Mutating a nanobody against 1-deoxy-D-xylulose 5-phosphate reductoisomerase

Our target, from Enterobacterales 1-deoxy-D-xylulose 5-phosphate reductoisomerase: MKQLTILGSTGSIGCSTLDVVRHNPEHFRVVALVAGKNVTRMVEQCLEFSPRYAVMDDEASAKLLKTMLQQQGSRTEVLSGATSRLRYGSA

Our starting nanobody, numbered sequentially along the chain: QVQLQESGGGLVQAGGSLRLSCAASGNISGIKWMGWYRQAPGKEREFVAGIFKRNTYYADSVKGRFTISRDNAKNTVYLQMNSLKPEDTAVYYCAAFDVDILRFYWGQGTQVTVSS

Here is the predicted structure of the unmutated complex.
């Protein structure tokens, strides 16, 4: 069982990676999903793959994701990828 | 709009079983998650169970006794409630979530009463 952290999970490479996980559930476990601001897609991915952690680019996106996931029974821990530098830095 | 129609509530003795159903209709293309909440008299509404694709979610208080399942062809979710206790007495609400617009929809509720 390989444990995965998927950066850019809502982008094309991230989605392709998750497709591999979807078809090989005995071999892969998603521990963390990391994305920017696409809360809609992250809600779906978190409910499908039940990661331990989900990370959004900023606090507003993370708060919305946390609220939505909690309301649907998920226990995924939601974090902002915002250290202050990530939230304020386009770097 | 999405309409949720619940059925299967009623009176049952402790230790008994009951099966709730909830059918979704209307503009359901964005409805991916469906689930159940309950509200006992004088208490806040609490999460019971939810389903998304092959994943199921349960409150700790019902885990092992209740089973959620779904018939995607009928857009219907079921809650099989076994080993019922008086503490399970509540109005049970079906819920659905539209992921495209981030909106919850609620049924009218069905009463479940568990007598000793």
């Amino acid at each position: 069982m390989k444990q995965l952290t998927i950066l850019g999970s809502t982008g094309s490479i991230g989605c392709s990676t998750l497709d591999v996980v979807r078809h090989n559930p005995e071999h892969f476990r998603v521990v963390a999903l990391v994305a920017g601001k696409n809360v809609t897609r992250m809600v779906e991915q978190c409910l499908e793959f039940s990661p331990r952690y989900a990370v959004m680019d900023d606090e507003a996106s993370a708060k919305l994701l946390k609220t939505m996931l909690q309301q649907q029974g998920s226990r995924t821990e939601v974090l902002s990828g915002a250290t202050s530098r990530l939230r304020y830095g386009s770097a | 709009q999405v309409q949720l129609q619940e059925s299967g509530g009623g009176l049952v003795q402790a230790g008994g079983s009951l099966r709730l159903s909830c059918a979704a209709s209307g503009n359901i293309s964005g409805i991916k998650w469906m689930g159940w909440y309950r509200q006992a008299p004088g208490k806040e509404r609490e999460f019971v169970a939810g389903i998304f694709k092959r994943n199921t979610y349960y409150a700790d208080s019902v885990k092992g006794r209740f089973t959620i399942s779904r018939d995607n062809a009928k857009n219907t979710v079921y809650l099989q409630m076994n080993s019922l206790k008086p503490e399970d007495t509540a109005v049970y609400y079906c819920a659905a979530f539209d992921v495209d617009i981030l909106r919850f929809y609620w049924g009218q509720g069905t009463q479940v009463t568990v007598s000793s």

Every structure and outcome here is a computed prediction, and none has been tested by experiment.

1. For our first mutant, F104P, we'd expect binding to be far weaker than that of the parent, the starting design. In CDR3, F104 lies against the target's Q71 and Q72. With proline there, no reliable complex emerges. Proline has little reach and constrains the backbone, and either could matter.

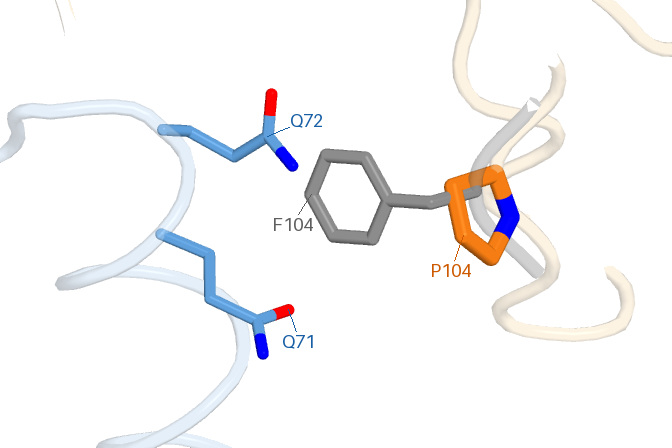
F104P beside the target's Q71 and Q72, with the old side chain gray, the new one orange and target residues blue. Here and below, any dashes link polar atoms that lie close in one sampled model; a bond that most other predictions lack is treated as absent in the text.

2. Judged against the same parent, F52Y/Y57V confers greatly diminished predicted binding. Both positions are in CDR2. F52 rests on the target's E44, L47 and E48, while Y57 covers target L47, G73 and S74 and hydrogen-bonds to S50 and the L47 backbone. Valine's side chain cannot make such bonds, but the mutant has no dependable pose, and we can't divide the blame.

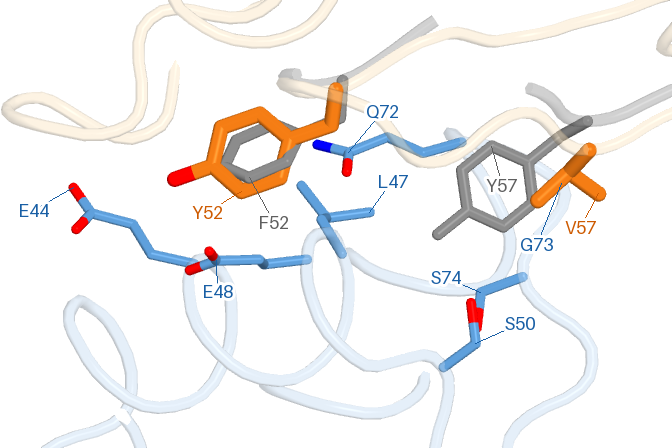
F52Y/Y57V with the target's E44, L47, E48, S50 and Q72 to S74.

3. Grafting F52L/A59L onto the parent greatly loosens its modelled grip. Leucine replaces the ring on the target's E44, L47 and E48, and adds bulk at CDR2's A59, which only grazes target R75. Again the binder finds no convincing placement, so we can't say which leucine is responsible.

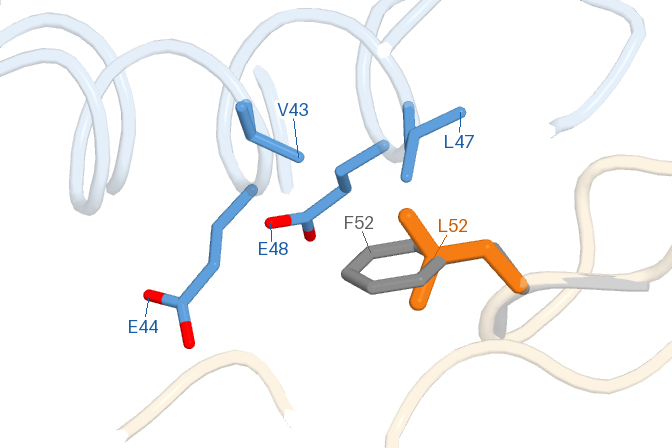
F52L laid onto the parent's pose, near the target's V43, E44, L47 and E48.

4. Now take F52H alone. The predicted verdict is strongly destabilizing for binding. No trustworthy pose remains, and this time a single mutation is responsible. Histidine keeps a ring but makes it polar, so we might infer that the patch around the target's L47 prefers a more hydrophobic partner.

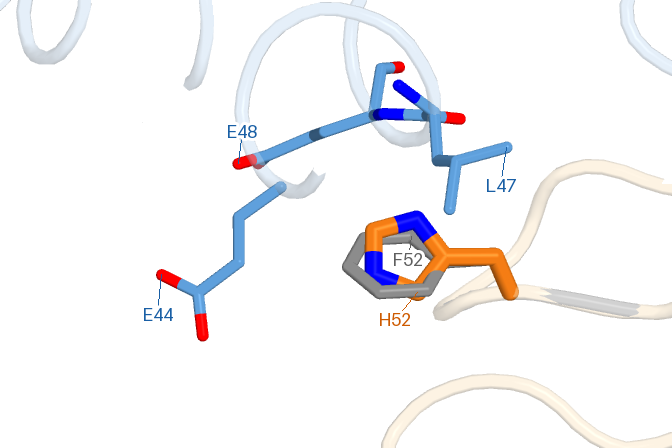
F52H laid onto the parent's pose, near the target's E44, L47 and E48.

5. The F97L/V99T mutant is a keeper, predicted to bind better. In CDR3, L97 fits against the target's M68 and Q72, as phenylalanine did. T99 keeps valine's contact with target E44 and adds a hydrogen bond, a natural role for a hydroxyl beside a carboxylate. Binder L102 gains packing on target T40 and V43, and binder Y57 bonds to the target's C46 backbone, although binder W33, N55 and Y58 each give up a hydrogen bond. The credit belongs to the pair, and this becomes our parent.

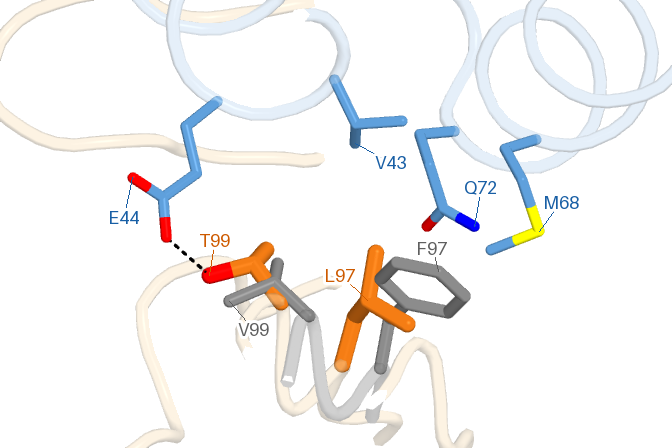
F97L/V99T with the target's V43, E44, M68 and Q72.

6. Incorporating N55E/F104A is predicted to reduce affinity sharply. In CDR2, N55 hydrogen-bonds to the target's S50 and L47 backbone and rests against E48. Glutamate would put a negative charge beside that acid, while alanine removes the binder ring that meets target Q72. Both are plausible costs, but there is no reliable pose to examine.

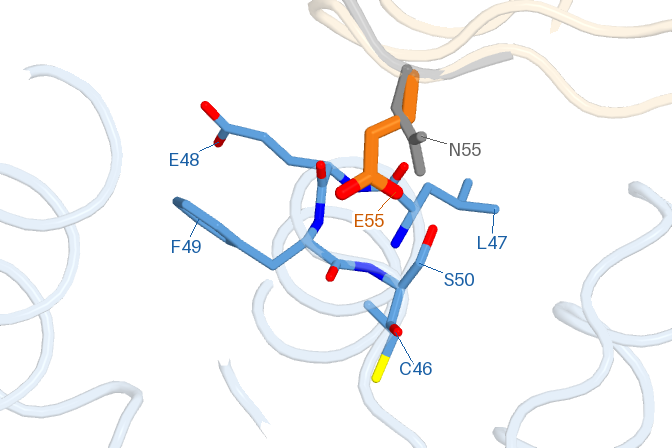
N55E laid onto the parent's pose, near target residues C46 to S50.

7. For F52H/Y57M, we'd expect binding to be much weaker than the parent's. H52 still sits on the target's E44, L47 and E48. M57 keeps tyrosine's packing on target L47 and S74 but none of its hydrogen bonds, and binder K32 and T99 lose their polar links to target E44. Histidine was already costly alone, so we can't assume methionine is the problem.

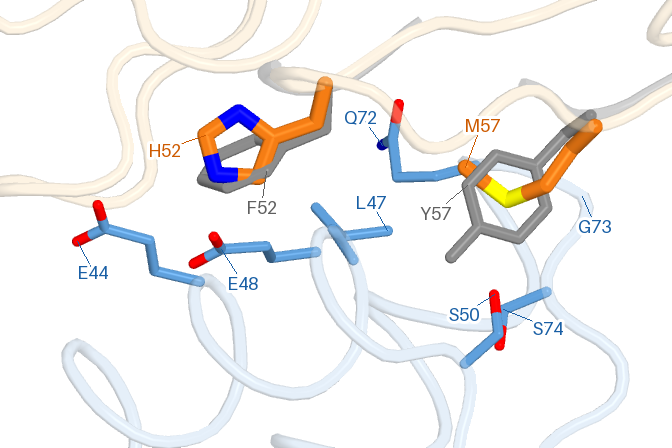
F52H/Y57M with the target's E44, L47, E48, S50 and Q72 to S74.

8. Judged against the parent, F52M/Y57N confers improved predicted binding. M52 covers the target's E44, L47 and E48 with a flexible, nonpolar chain. N57 gives up tyrosine's packing and hydrogen bonds around target L47, and bonds to the target's G73 backbone. A small amide may suit that loop, and methionine may mould to the helix, but neither is tested alone. We carry both forward in the new parent.

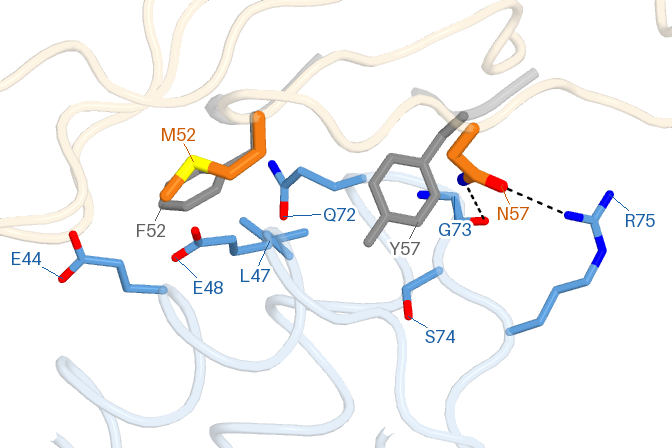
F52M/Y57N with the target's E44, L47, E48 and Q72 to R75.

9. Grafting A59T onto this parent leaves its modelled grip about the same. Alanine only brushes the target's R75, and threonine makes no lasting contact. Binder F104 slips off target Q71 without evident cost. Position 59 seems peripheral, and we keep the parent.

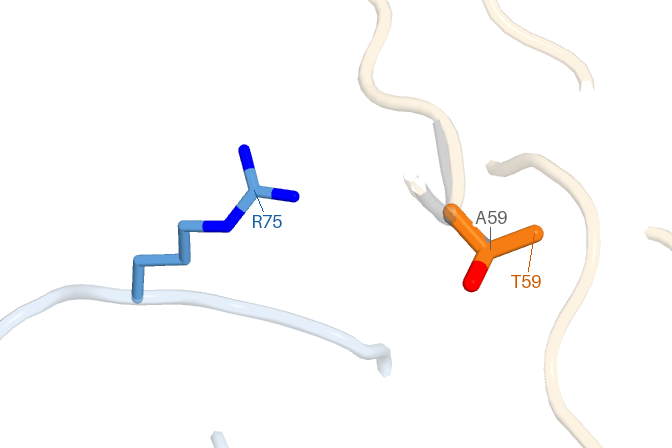
A59T near the target's R75.

10. Next comes A59W/D100Y, and the predicted verdict is destabilizing. W59 finds no steady partner, and in CDR3, Y100 only skims the target's T40 and E44, where aspartate skimmed T40. Meanwhile binder K32 loses its salt bridge to target E44, binder N57 its bond to target G73, and binder F104 its contact with target Q71. The added bulk seems to disturb more than it contributes.

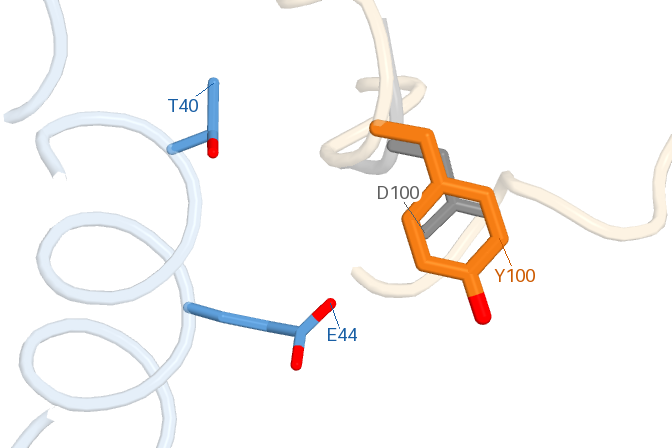
D100Y near the target's T40 and E44.

11. The K53R/T99L mutant is one to drop, with weaker predicted binding. In CDR2, R53 keeps lysine's salt bridge to the target's E48, but now presses on target R22, a like charge that was already close. L99 packs on target V43 and E44, whereas this parent's threonine only grazes T40 and E44. Binder L102 and F104 lose target V43 and Q71, respectively. Charge repulsion or a crowded CDR3 could each explain the decline.

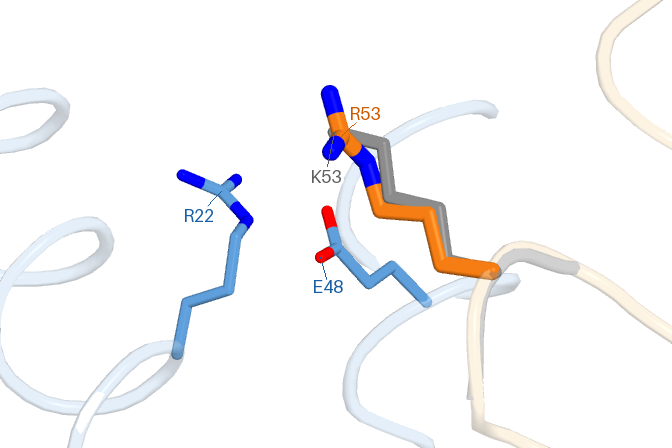
K53R between the target's R22 and E48.

12. Incorporating L97F/T99L should, by prediction, reduce affinity greatly. Both CDR3 side chains grow, with position 97 facing the target's M68 and Q72, and no credible pose results. Phenylalanine fitted there in the starting design, so perhaps its size becomes a problem with these new neighbours.

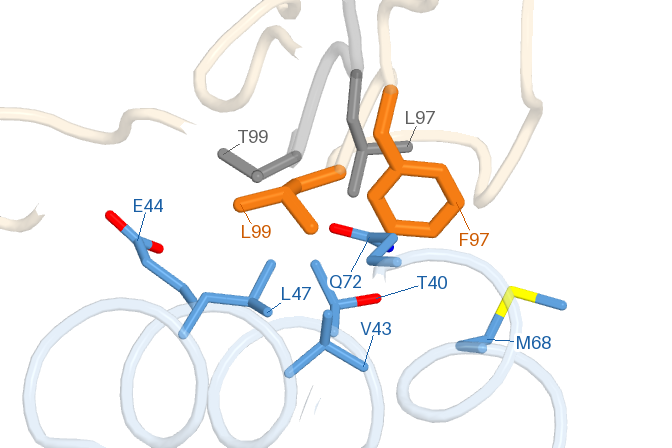
L97F/T99L with the target's T40, V43, E44, L47, M68 and Q72.

13. For N57Y/L97F, which restores two starting residues, we'd expect far weaker binding than the parent's. The binder adopts a different pose. Position 57 leaves the target's G73 to pack and hydrogen-bond at H23 and N24, and position 97 leaves target M68 and Q72 for T17. So residues that served the starting design need not serve once others have changed.

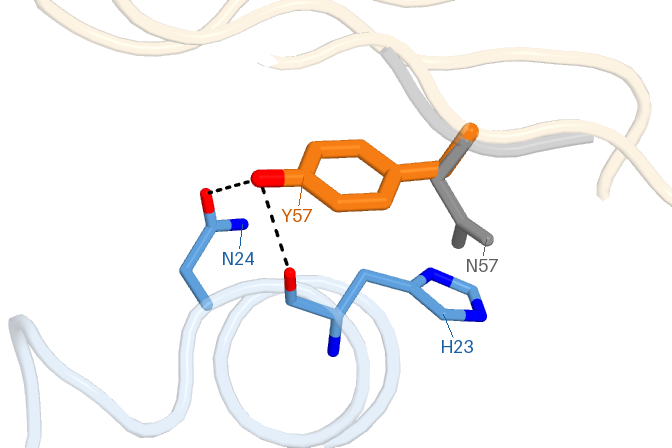
N57Y near the target's H23 and N24, with the old binder laid onto the new pose.

14. Judged against the parent, W33H/D100N confers diminished predicted binding. In CDR1, H33 keeps tryptophan's contacts with the target's L47 and Q72 and adds a hydrogen bond to Q72, as does the binder's framework Y37. N100 hardly reaches target T40 and E44, and binder F104 loses target Q71. The contacts don't readily explain the decline, though a smaller, polar ring may cover target L47 less well.

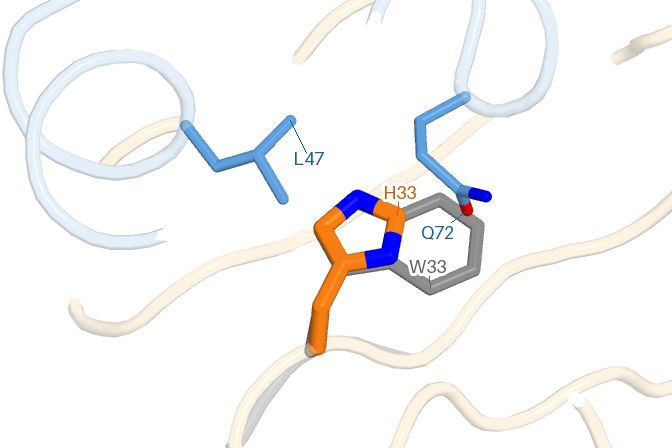
W33H with the target's L47 and Q72.

15. Grafting Y58R/L97G onto the parent loosens its modelled grip. In CDR2, Y58 has only a faint contact with the target's R75, and arginine has no steady one. G97 loses leucine's packing on target M68 and scarcely meets Q72, which the binder's framework F47 also releases. Binder K32, W33 and T99 gain contacts, but these may not make up for the space glycine leaves.

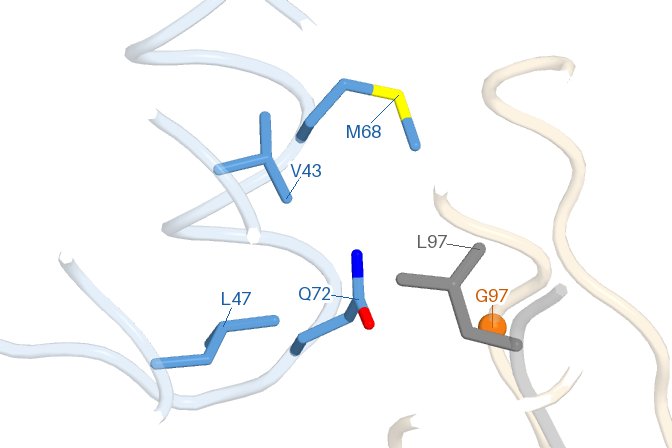
L97G with the target's V43, L47, M68 and Q72.

16. With K32R/L97K, the predicted verdict is strongly destabilizing. In CDR1, K32 forms a salt bridge with the target's E44, which arginine could in principle keep. K97, however, brings a charge to where leucine lies against target M68 and Q72. That is the likelier cost, but with two mutations and no dependable pose, it remains an inference.

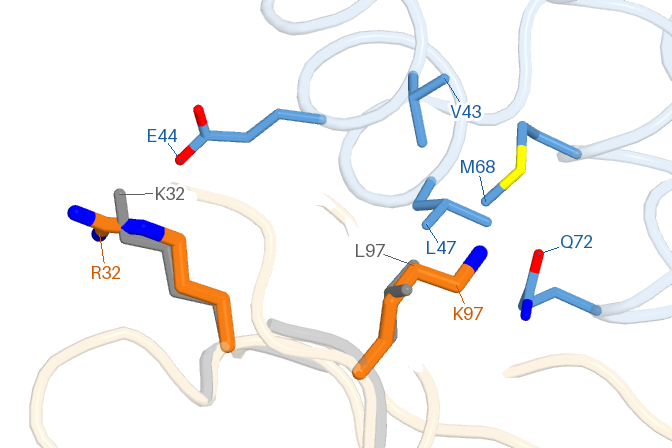
K32R/L97K laid onto the parent's pose, near the target's V43, E44, L47, M68 and Q72.

17. The N55T mutant is one to set aside, as it is predicted to bind worse. Threonine still rests on the target's E48 and bonds to its backbone, but asparagine's hydrogen bonds to target S50 and the L47 backbone are gone. This single mutation suggests that the longer amide, which both donates and accepts, better suits the end of this helix.

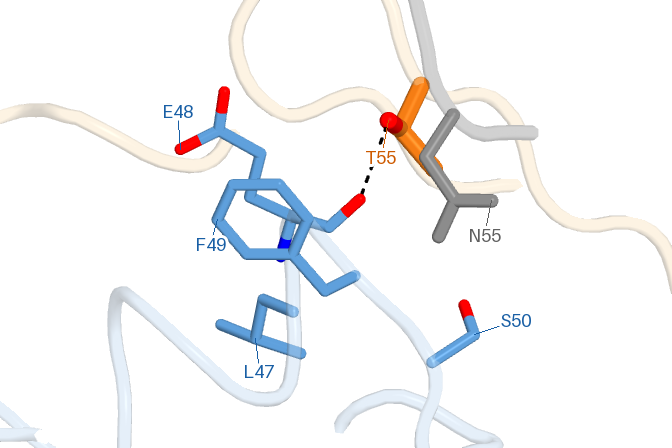
N55T beside target residues L47 to S50.

18. Incorporating F104Q is predicted to boost affinity. Phenylalanine's packing on the target's Q71 and Q72 gives way to a hydrogen bond from Q104 to target Q72. This mutation stands alone, so it earns the credit. We can infer that these polar target side chains favor an amide partner over a hydrophobic ring. This is now our parent.

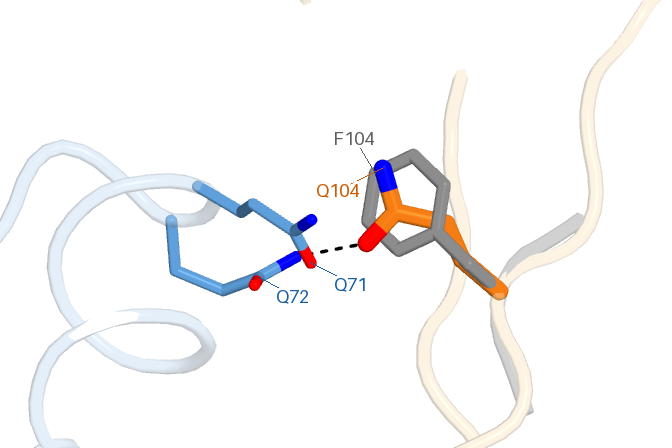
F104Q with the target's Q71 and Q72.

19. For Y58R/A59G, we'd expect binding to be weaker than the parent's. The backbone hydrogen bond from Y58 to the target's R75 disappears, R58 only brushes target P25, and G59 loses alanine's slight touch on target R75. Binder K53 also loses its salt bridge to target E48, while binder R54 approaches the like-charged target R22. CDR2 appears to shift, perhaps through the added charge or glycine's flexibility.

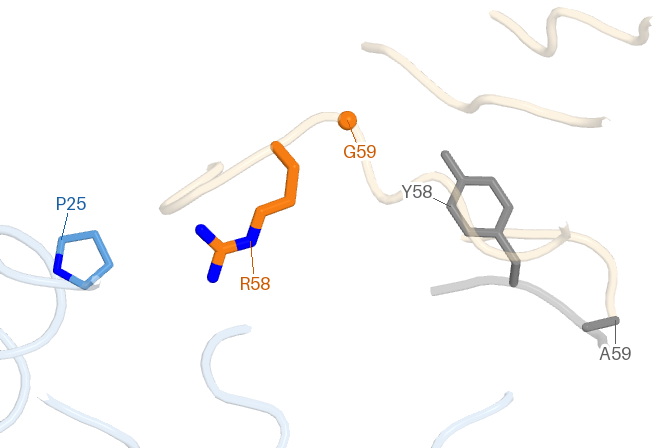
Y58R/A59G near the target's P25, with the old binder laid onto the new pose.

Our best design overall is mutant 18, carrying F52M/Y57N/F97L/V99T/F104Q. Its modelled interface is confident, and its predicted binding is far better than the starting design's.

Its sequence is: QVQLQESGGGLVQAGGSLRLSCAASGNISGIKWMGWYRQAPGKEREFVAGIMKRNTNYADSVKGRFTISRDNAKNTVYLQMNSLKPEDTAVYYCAALDTDILRQYWGQGTQVTVSS

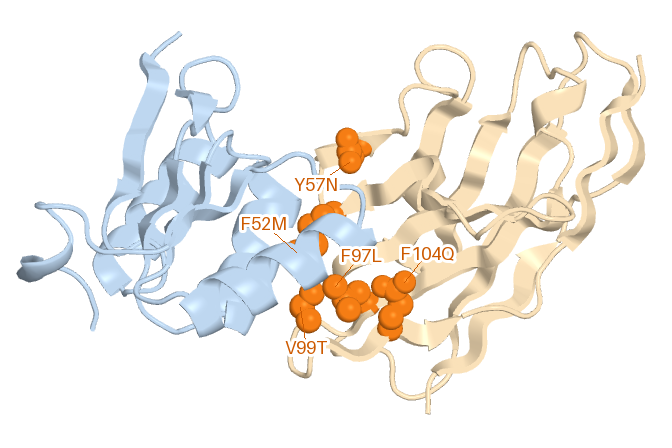
The whole final complex, with the target pale blue, the binder pale orange and side chains that differ from the start as orange spheres.

So what does this target want? The predictions favor nonpolar cover for its helices. The binder's W33 and M52 lie over target L47, the binder's L97 meets target M68 and Q72, and the binder's L102 spans target T40, V43 and M68. Methionine at 52 and leucine at 97 each arrive with a partner mutation, so their support is shared.

Around that cover, the predictions favor well-placed polar groups. Binder lysines K32 and K53 pair with target E44 and E48, and binder T99 offers E44 a hydroxyl. Amides suit binder positions 55, 57 and 104, reaching the target's S50 and L47 backbone, its G73 backbone and its Q72, respectively. Single mutations give the clearest evidence at 55 and 104. The framework contributes too, with binder Y37 bonding to the target's Q71 backbone, binder F47 resting on target Q72 and G73, and binder D60 pairing with target R75.

In the binder, the predictions argue against histidine at 52, threonine at 55 and proline at 104. Less directly, since these come in pairs, they discourage glycine, lysine or a return to phenylalanine at 97, leucine at 99, arginine at 53 or 58, and bulk at 59 or 100. Above all, they favor keeping the existing salt bridges and a compatible fit among neighbours, because an added contact alone does not ensure better predicted binding.